# Side-chain requirements of a minibinder against steroid delta-isomerase

This site on steroid delta-isomerase from Sphingomonadales posed a problem of mixed chemistry: a binder had to cover aliphatic, aromatic and methionine side chains while accommodating the acidic and hydroxyl groups beside them. All structures here were computed, and every binding outcome was predicted from them rather than measured.

Target sequence: MSVTAADQIQAVEAYIAAYGRGDLEGVVAVFADNATAEDPVGSPPLVGKTAIRDFMAVGISMGAQLTLEGPIRCAGDYAAFPFVVTLDIEGQAMRIEVIDIFKFDDEGKVVEMRAFFGPENMKPA

Starting 84-residue minibinder: MEKEEIKRIYEKSKEKMEETIKDYLKQEGLEFLGIKGVKARKVNEFFIYVIHVAYRDGDIEDYLNFLFAVNKDAKIIQVLVFES

Predicted complex (target, then binder):
Amino acid sequence: MSVTAADQIQAVEAYIAAYGRGDLEGVVAVFADNATAEDPVGSPPLVGKTAIRDFMAVGISMGAQLTLEGPIRCAGDYAAFPFVVTLDIEGQAMRIEVIDIFKFDDEGKVVEMRAFFGPENMKPA
Amino acid sequence: MEKEEIKRIYEKSKEKMEETIKDYLKQEGLEFLGIKGVKARKVNEFFIYVIHVAYRDGDIEDYLNFLFAVNKDAKIIQVLVFES
């Protein structure tokens, strides 16, 4: 069975909610074992679930919270969604404006992630 | 002591962090002028270094911040670049 838009939305929401409760394993669970991630695009790619876990542990450790800023867009094997990350950097609440693109495999796991943001998207909250 | 560990990891990773800063500035067409300050803390298993960097863009001098998240083996895990 192929992955539905509803399944994609559920995975995106689970990913966001896991950050909200500080649940690293919940964040990692959306990814396929062989997944890749560029976070942000232009960075060296993360290859495999272990590398992704090590990376995502930073955001969890820093208390990152994700909030959707609009609807999740589903097309084919992809979901694209706008959100804001809030976290504390040196006592300053910071906001990062991000768009993620998730590509799903046939089993409903994220096999490719690309995050779009740059320095212009990071501002005091 | 945590302060000694933060310093030890910084010393092991600083060459790579400086290389990353200089490569970023060069890619953006900016001139590296120097590091103006470093703030460091340990957050769970990660060492967080926020490096305040001066650069020149033509006639204008300005600053960027580079956050490096570094693990206990002195490997850079994440880099964030943001304005002052």
């Amino acid at each position: 069975m192929s992955v539905t838009a509803a399944d994609q939305i559920q995975a995106v929401e689970a990913y966001i909610a896991a950050y909200g409760r500080g649940d690293l394993e919940g964040v990692v669970a959306v990814f396929a074992d062989n997944a890749t991630a560029e976070d942000p695009v232009g960075s060296p790619p993360l290859v495999g679930k272990t590398a992704i876990r090590d990376f995502m542990a930073v955001g969890i450790s820093m208390g990152a919270q994700l909030t959707l800023e609009g609807p999740i867009r589903c097309a084919g094997d992809y979901a694209a969604f706008p959100f804001v990350v809030t976290l504390d950097i040196e006592g300053q609440a910071m906001r990062i404006e991000v768009i993620d693109i998730f590509k799903f495999d046939d089993e409903g796991k994220v096999v490719e992630m690309r995050a779009f943001f740059g320095p212009e998207n990071m501002k005091p909250a | 002591m945590e302060k000694e560990e933060i310093k030890r990891i910084y010393e092991k990773s600083k060459e790579k962090m400086e290389e990353t800063i200089k490569d970023y500035l060069k890619q953006e067409g900016l001139e590296f002028l120097g590091i103006k300050g470093v703030k460091a803390r340990k957050v769970n298993e990660f060492f967080i270094y926020v490096i305040h960097v001066a650069y020149r863009d033509g006639d204008i001098e300005d600053y960027l911040n580079f956050l490096f998240a570094v693990n206990k083996d002195a490997k850079i895990i994440q880099v964030l670049v943001f304005e002052s």

Residues belong to the binder unless marked as the target's. Initially, Phe46, Ala69 and Ile77 met target Val58 on a helix, while Leu67, Leu80 and Phe82 covered a patch formed by target Ile89, Phe117 and Met122. Each round modified the running best, and its mutations were carried forward only if predicted binding improved.

## The sheet and the target helix

In round 1, with p.Arg41Ala/p.Phe46Met, the binder was predicted to bind worse. Arg41 had formed a salt bridge with target Glu90 and a hydrogen bond to the target Asp88 backbone, neither of which alanine retained. In a shifted pose, Met46 kept target Val58 but exchanged target Ala57 and Ser61 for Asp54 and Phe55.

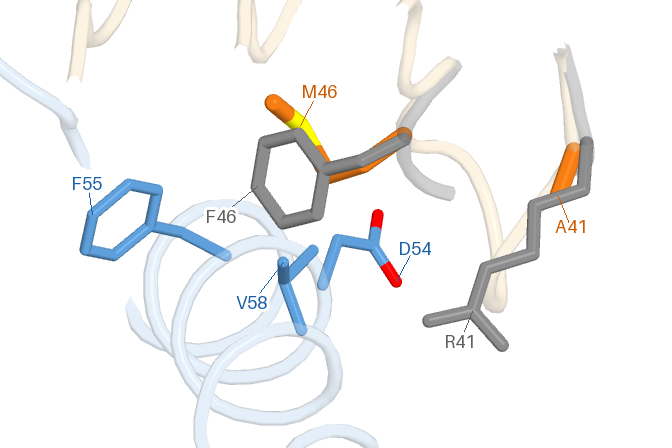
Mutations p.Arg41Ala/p.Phe46Met with target Asp54, Phe55 and Val58 in blue, old side chains gray and new ones orange, the old binder overlaid on the new pose. Only one of the repeated predictions is pictured each time, with dashes for its possible hydrogen bonds; the discussion ignores those that don't recur across predictions.

Relative to the running best, p.Phe46Tyr/p.Val81Asn weakened the predicted association in round 2. Tyr46 moved to target Asp54 and Phe55, and Ala69 and Ile77 lost target Val58, suggesting that the added hydroxyl did not fit the original position. Asn81 still met target Pro119, placing a polar amide against a nonpolar ring.

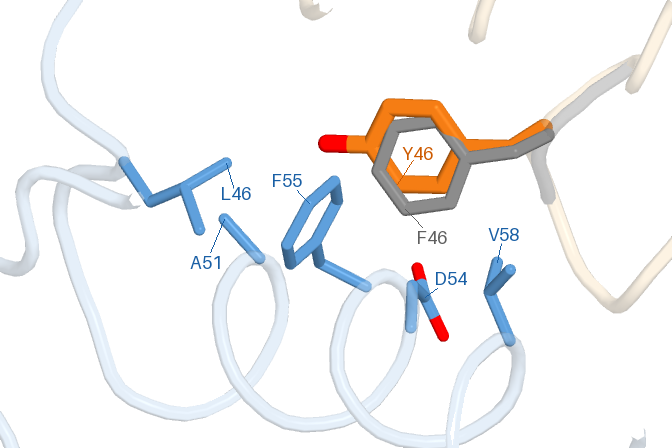
Overlay of p.Phe46Tyr with target Asp54, Phe55 and Val58.

In round 3, p.Tyr24Gln/p.Ala69Leu yielded a binder expected to grip far less firmly than the running best. Position 24 remained peripheral. Leu69 reached target Phe55 as well as Val58, but the pose shifted and Phe46 left target Ala57 and Ser61. The extra bulk may have pushed the sheet out of place.

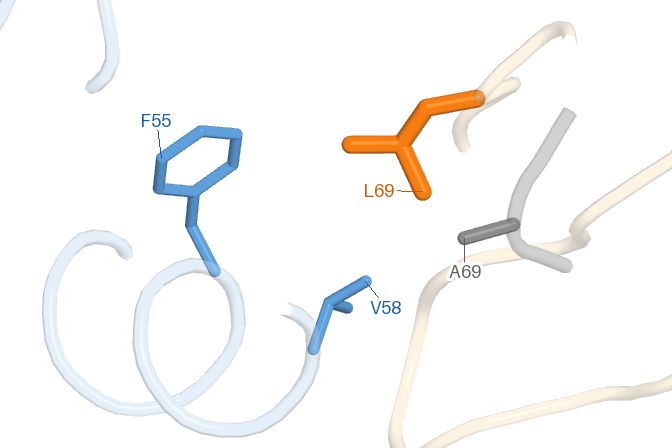
Mutation p.Ala69Leu beside target Phe55 and Val58.

When round 4 introduced p.Ala69Arg/p.Ile77Thr, predicted binding was far worse. Both original residues had rested on target Val58. Arg69 instead met target Phe55, Thr77 only grazed target Ser43 and Pro44, and Phe46 lost its original partners, dismantling the nonpolar cluster around the target valine.

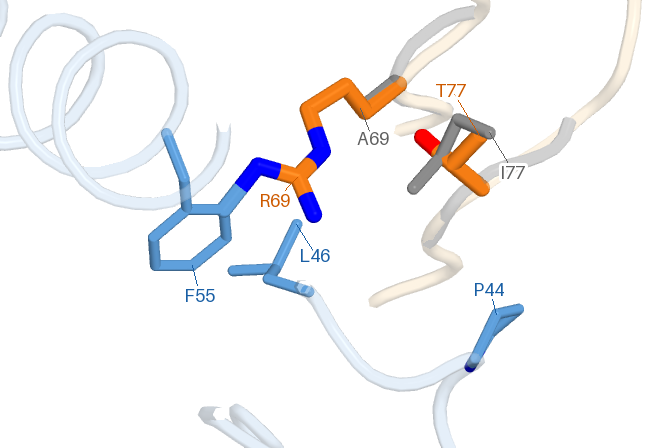
Overlay of p.Ala69Arg/p.Ile77Thr with target Pro44, Leu46 and Phe55.

Compared with the running best, p.Phe46Val/p.Leu67Ile/p.Leu80Met greatly weakened the modelled association in round 5. Ile67 and Met80 kept their predecessors' partners, whereas Val46 exchanged target Ala57 and Ser61 for Asp54 as the pose shifted. A short, branched side chain probably could not reproduce the ring's coverage.

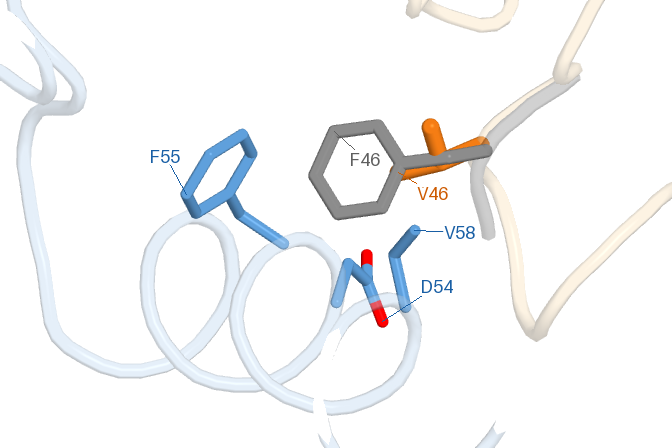
Overlay of p.Phe46Val with target Asp54, Phe55 and Val58.

## The binder loop and surrounding strands

In round 6, p.Asn44Lys/p.Gln78Asn produced a binder predicted to hold less firmly than the running best, still the starting design. Lys44 stayed against target Ser61, and Asn78 kept target Phe55 while adding Val58. These contacts did not explain the decline.

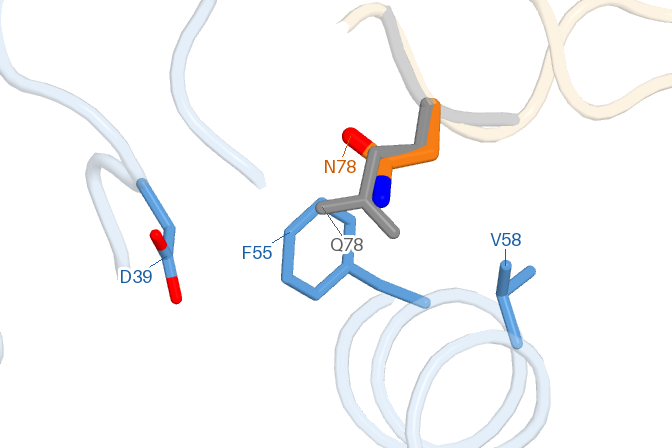
Mutation p.Gln78Asn with target Asp39, Phe55 and Val58.

With p.Tyr24Phe/p.Glu45Asp/p.Phe46Tyr in round 7, the binder was expected to bind worse. Phe24 settled against target Pro119, but Asp45 lay near target Asp54, a likely source of repulsion. Tyr46 again moved toward target Asp54 and Phe55, while Ala69 and Ile77 left target Val58.

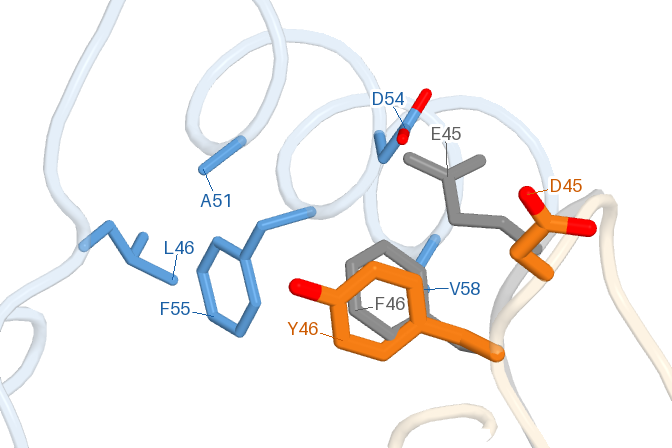
Overlay of p.Glu45Asp/p.Phe46Tyr with target Asp54, Phe55 and Val58.

Relative to the running best, p.Arg41Leu/p.Glu45Leu/p.Leu67Gln sharply weakened the computed association in round 8. The binder adopted a different pose. Leu41 traded arginine's polar bonds for contact with target Met62 and Ile89, and Leu45 lay against target Pro40, Gly42 and Ser43. Gln67 left target Ile89 for Met94 and hydrogen-bonded to the target Met122 backbone. Rearranging polar and nonpolar groups apparently undermined the original fit.

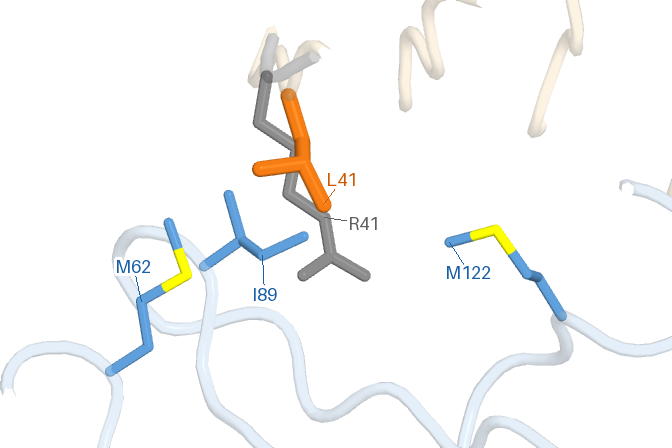
Overlay of p.Arg41Leu with target Met62, Ile89 and Met122.

In round 9, p.Glu45Gln/p.Phe82Trp yielded a binder predicted to grip more firmly than the running best. Glu45 had only brushed the target helix, whereas neutral Gln45 hydrogen-bonded to target Ser61. Trp82 retained target Ile89 and Met122 and added Met94, plausibly because its larger ring covered more nonpolar surface. Either change could have contributed, and both were carried forward.

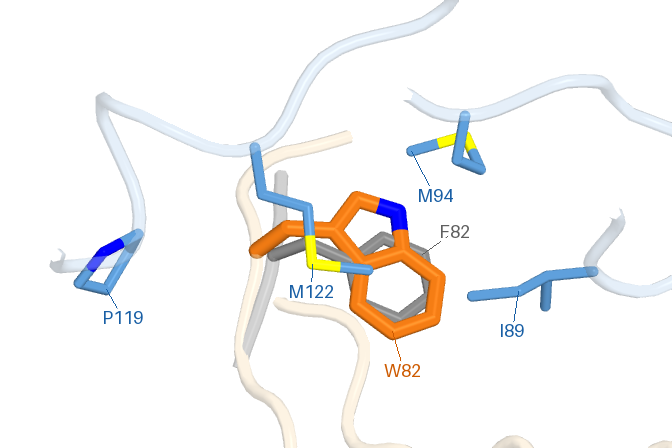
Mutation p.Phe82Trp with target Ile89, Met94 and Met122.

When round 10 applied p.Asn44Gln/p.Gln45His to this new running best, predicted binding worsened. Asn44 and Gln45 had both hydrogen-bonded to target Ser61, the former through the serine's backbone. The longer Gln44 only skimmed that residue and His45 made no steady contact, suggesting that polarity without suitable geometry was insufficient.

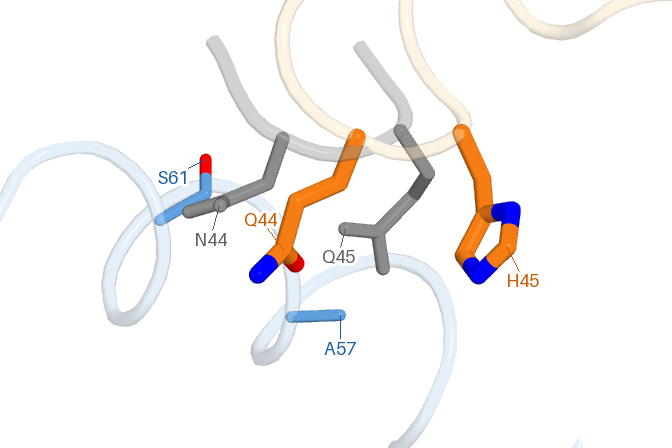
Mutations p.Asn44Gln/p.Gln45His with target Ala57 and Ser61.

## Strands 1, 3 and 4

Against the running best, p.Tyr24Ile/p.Val81Glu weakened the predicted association in round 11. Ile24 lost tyrosine's marginal contact with target Pro119. Glu81 remained against that proline, which offered no partner for a carboxylate and may have hindered its hydration.

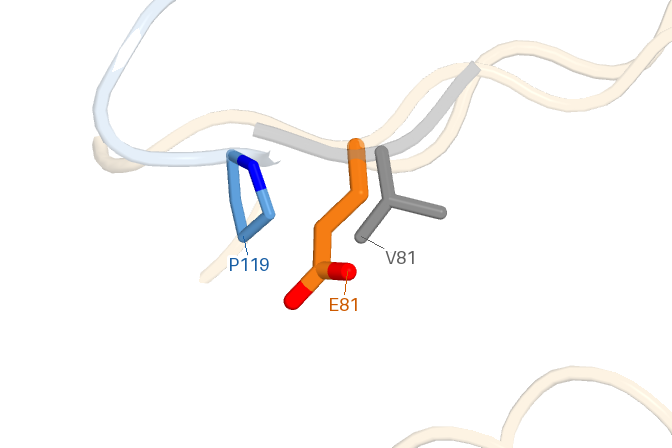
Mutation p.Val81Glu beside target Pro119.

In round 12, p.Arg41Ala/p.Ala69Leu/p.Ile77Val gave a far looser computed grip than the running best. Ala41 lost the bond to target Asp88, and the shorter Val77 left target Val58. Leu69 again reached target Phe55 in a shifted pose, and both loop hydrogen bonds to target Ser61 disappeared, consistent with crowding at position 69.

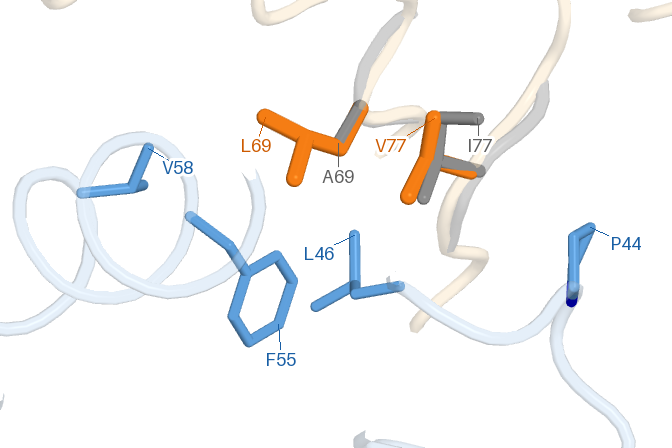
Overlay of p.Ala69Leu/p.Ile77Val with target Pro44, Leu46, Phe55 and Val58.

With p.Arg41Ala/p.Val43Ala in round 13, the binder was predicted to bind worse. Truncation removed the Arg41 bond to target Asp88 and the Val43 contact with target Met62. Gln45 also lost its bond to target Ser61, so strand 1 may have helped position the loop.

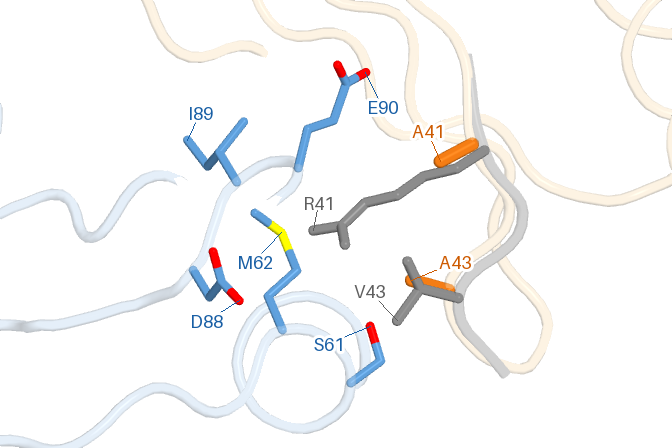
Mutations p.Arg41Ala/p.Val43Ala with target Ser61, Met62, Asp88 and Glu90.

Relative to the running best, p.Gln78Leu/p.Leu80Val greatly weakened the modelled association in round 14. Leu78 exchanged target Val58 for Phe117, while the shorter Val80 exchanged target Phe117 for Ile89. The pose shifted and the loop lost its bonds to target Ser61, a cost that the new nonpolar contacts apparently did not offset.

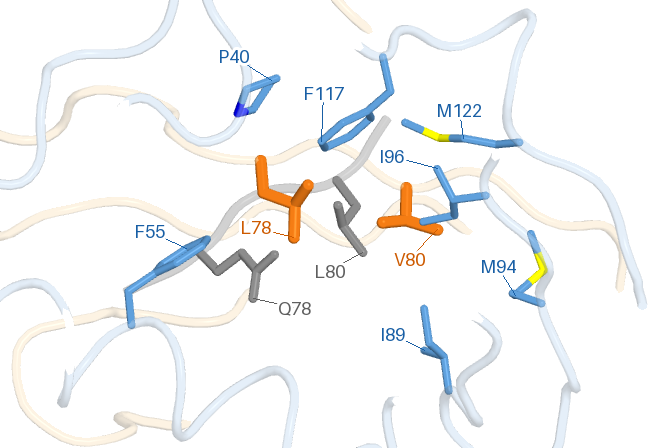
Mutations p.Gln78Leu/p.Leu80Val with target Phe55, Ile89, Phe117 and Met122.

In round 15, p.Arg41Glu/p.Gln78Asn/p.Glu83Tyr yielded a binder expected to grip about as firmly as the running best, which was retained. Glu41 bonded to the target Glu90 backbone instead of Asp88, but approached that glutamate's negative charge. Asn78 kept the same partners. Tyr83 removed a like-charge pairing with target Glu120 and rested on it and target Pro119. Gains and losses may have cancelled.

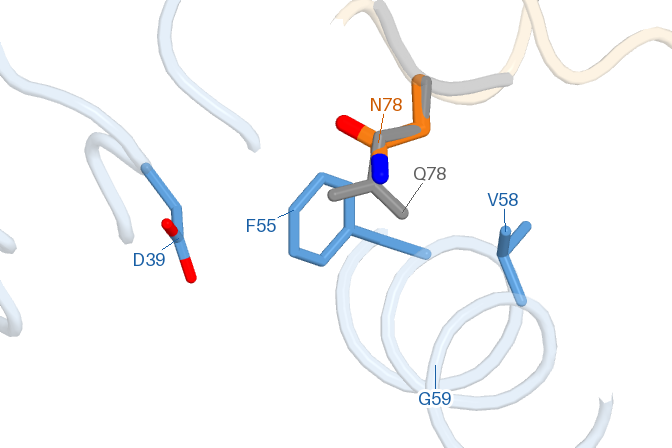
Mutation p.Gln78Asn with target Phe55, Val58 and Gly59.

## The hydrophobic face and its rim

When round 16 introduced p.Lys39Arg/p.Phe46Tyr/p.Leu80Met, predicted binding was far worse. Arg39 turned a simple contact with target Glu90 into a salt bridge, but Met80 lost target Phe117. Tyr46 once more moved to target Asp54 and Phe55, and the shifted binder lost its loop bonds to target Ser61.

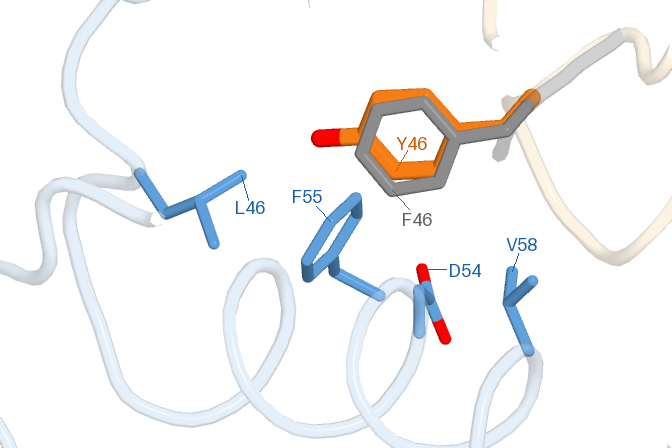
Overlay of p.Phe46Tyr with target Leu46, Asp54, Phe55 and Val58.

Compared with the running best, p.Ala69Phe/p.Gln78Met sharply weakened the predicted association in round 17. Phe69 added target Phe55, while Met78 left target Phe55 and Val58 for Phe117. The loop bonds broke and the pose shifted. Such a shift had accompanied every larger residue tried at position 69, implying little spare room there.

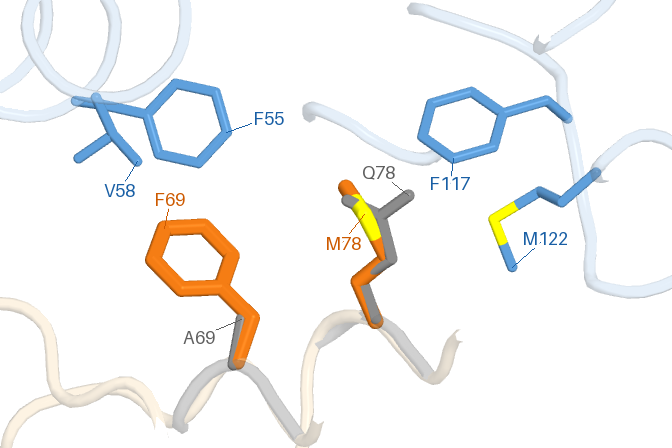
Overlay of p.Ala69Phe/p.Gln78Met with target Phe55, Val58 and Phe117.

In round 18, p.Ile48Ser/p.Leu80Met produced a binder predicted to hold far less firmly than the running best. Met80 exchanged target Phe117 for Ile96, and the loop bonds to target Ser61 were lost. Position 48 hardly met the target in either form, so any effect of serine was probably indirect.

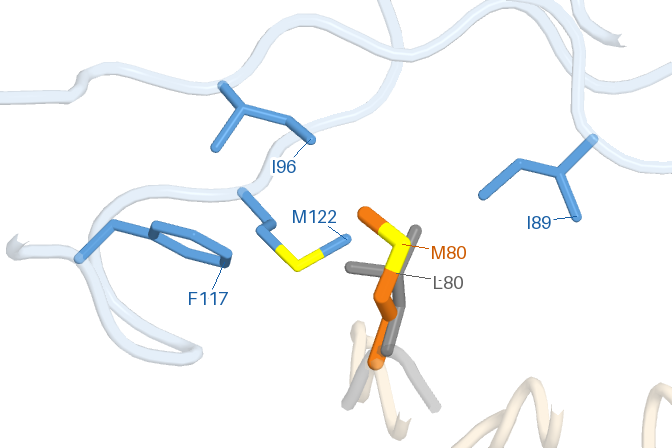
Mutation p.Leu80Met with target Ile96, Phe117 and Met122.

With p.Met17Ile/p.Asn44Lys/p.Glu83Pro in round 19, the binder was predicted to bind better, and all three mutations were kept. Pro83 rested against target Pro119 and removed the negative charge near target Glu120, plausibly relieving repulsion. Lys44 still touched target Ser61 but lacked the backbone hydrogen bond, and position 17 remained without steady target contact. Leu80 also gained target Ile96. The individual contributions were not isolated.

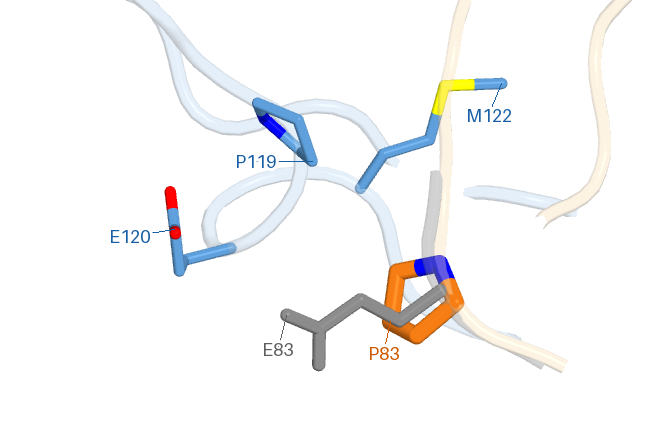
Mutation p.Glu83Pro with target Pro119, Glu120 and Met122.

## The whole interface

The best design overall carried p.Met17Ile/p.Asn44Lys/p.Glu45Gln/p.Phe82Trp/p.Glu83Pro and was predicted to bind far better than the start.

Final sequence: MEKEEIKRIYEKSKEKIEETIKDYLKQEGLEFLGIKGVKARKVKQFFIYVIHVAYRDGDIEDYLNFLFAVNKDAKIIQVLVWPS

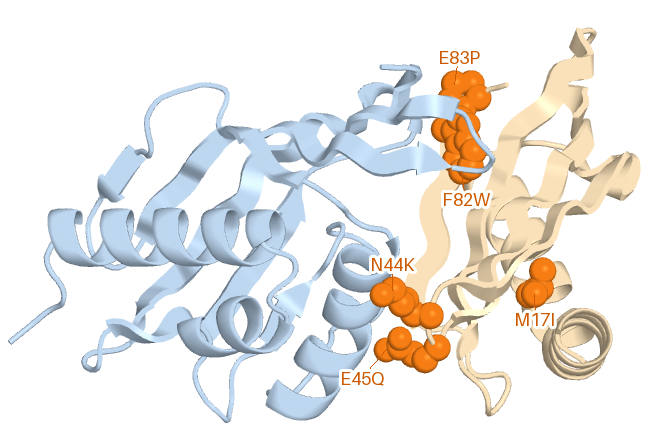
The final complex, with the target pale blue, the binder pale orange and side chains differing from the start as orange spheres.

Because mutations always came in groups, the preferences at single positions remained inferences. Against the target helix, the predictions favored phenylalanine at 46, a small alanine at 69 and isoleucine at 77, all on target Val58. Beside them, they favored Val43 against target Met62, Gln78 against target Phe55, and a neutral amide at 45 bonding to target Ser61. Across the nonpolar patch, they favored leucines at 67 and 80 and a broad tryptophan at 82, with nonpolar Val81 and Pro83 against target Pro119.

The predictions argued against enlarging Ala69, replacing Phe46, Leu67 or Leu80 even with similar residues, making position 81 polar, or placing acids near the target's carboxylates. They favored extending contacts within the existing pose, since every variant that moved the binder had weaker predicted binding, whatever new contacts it made.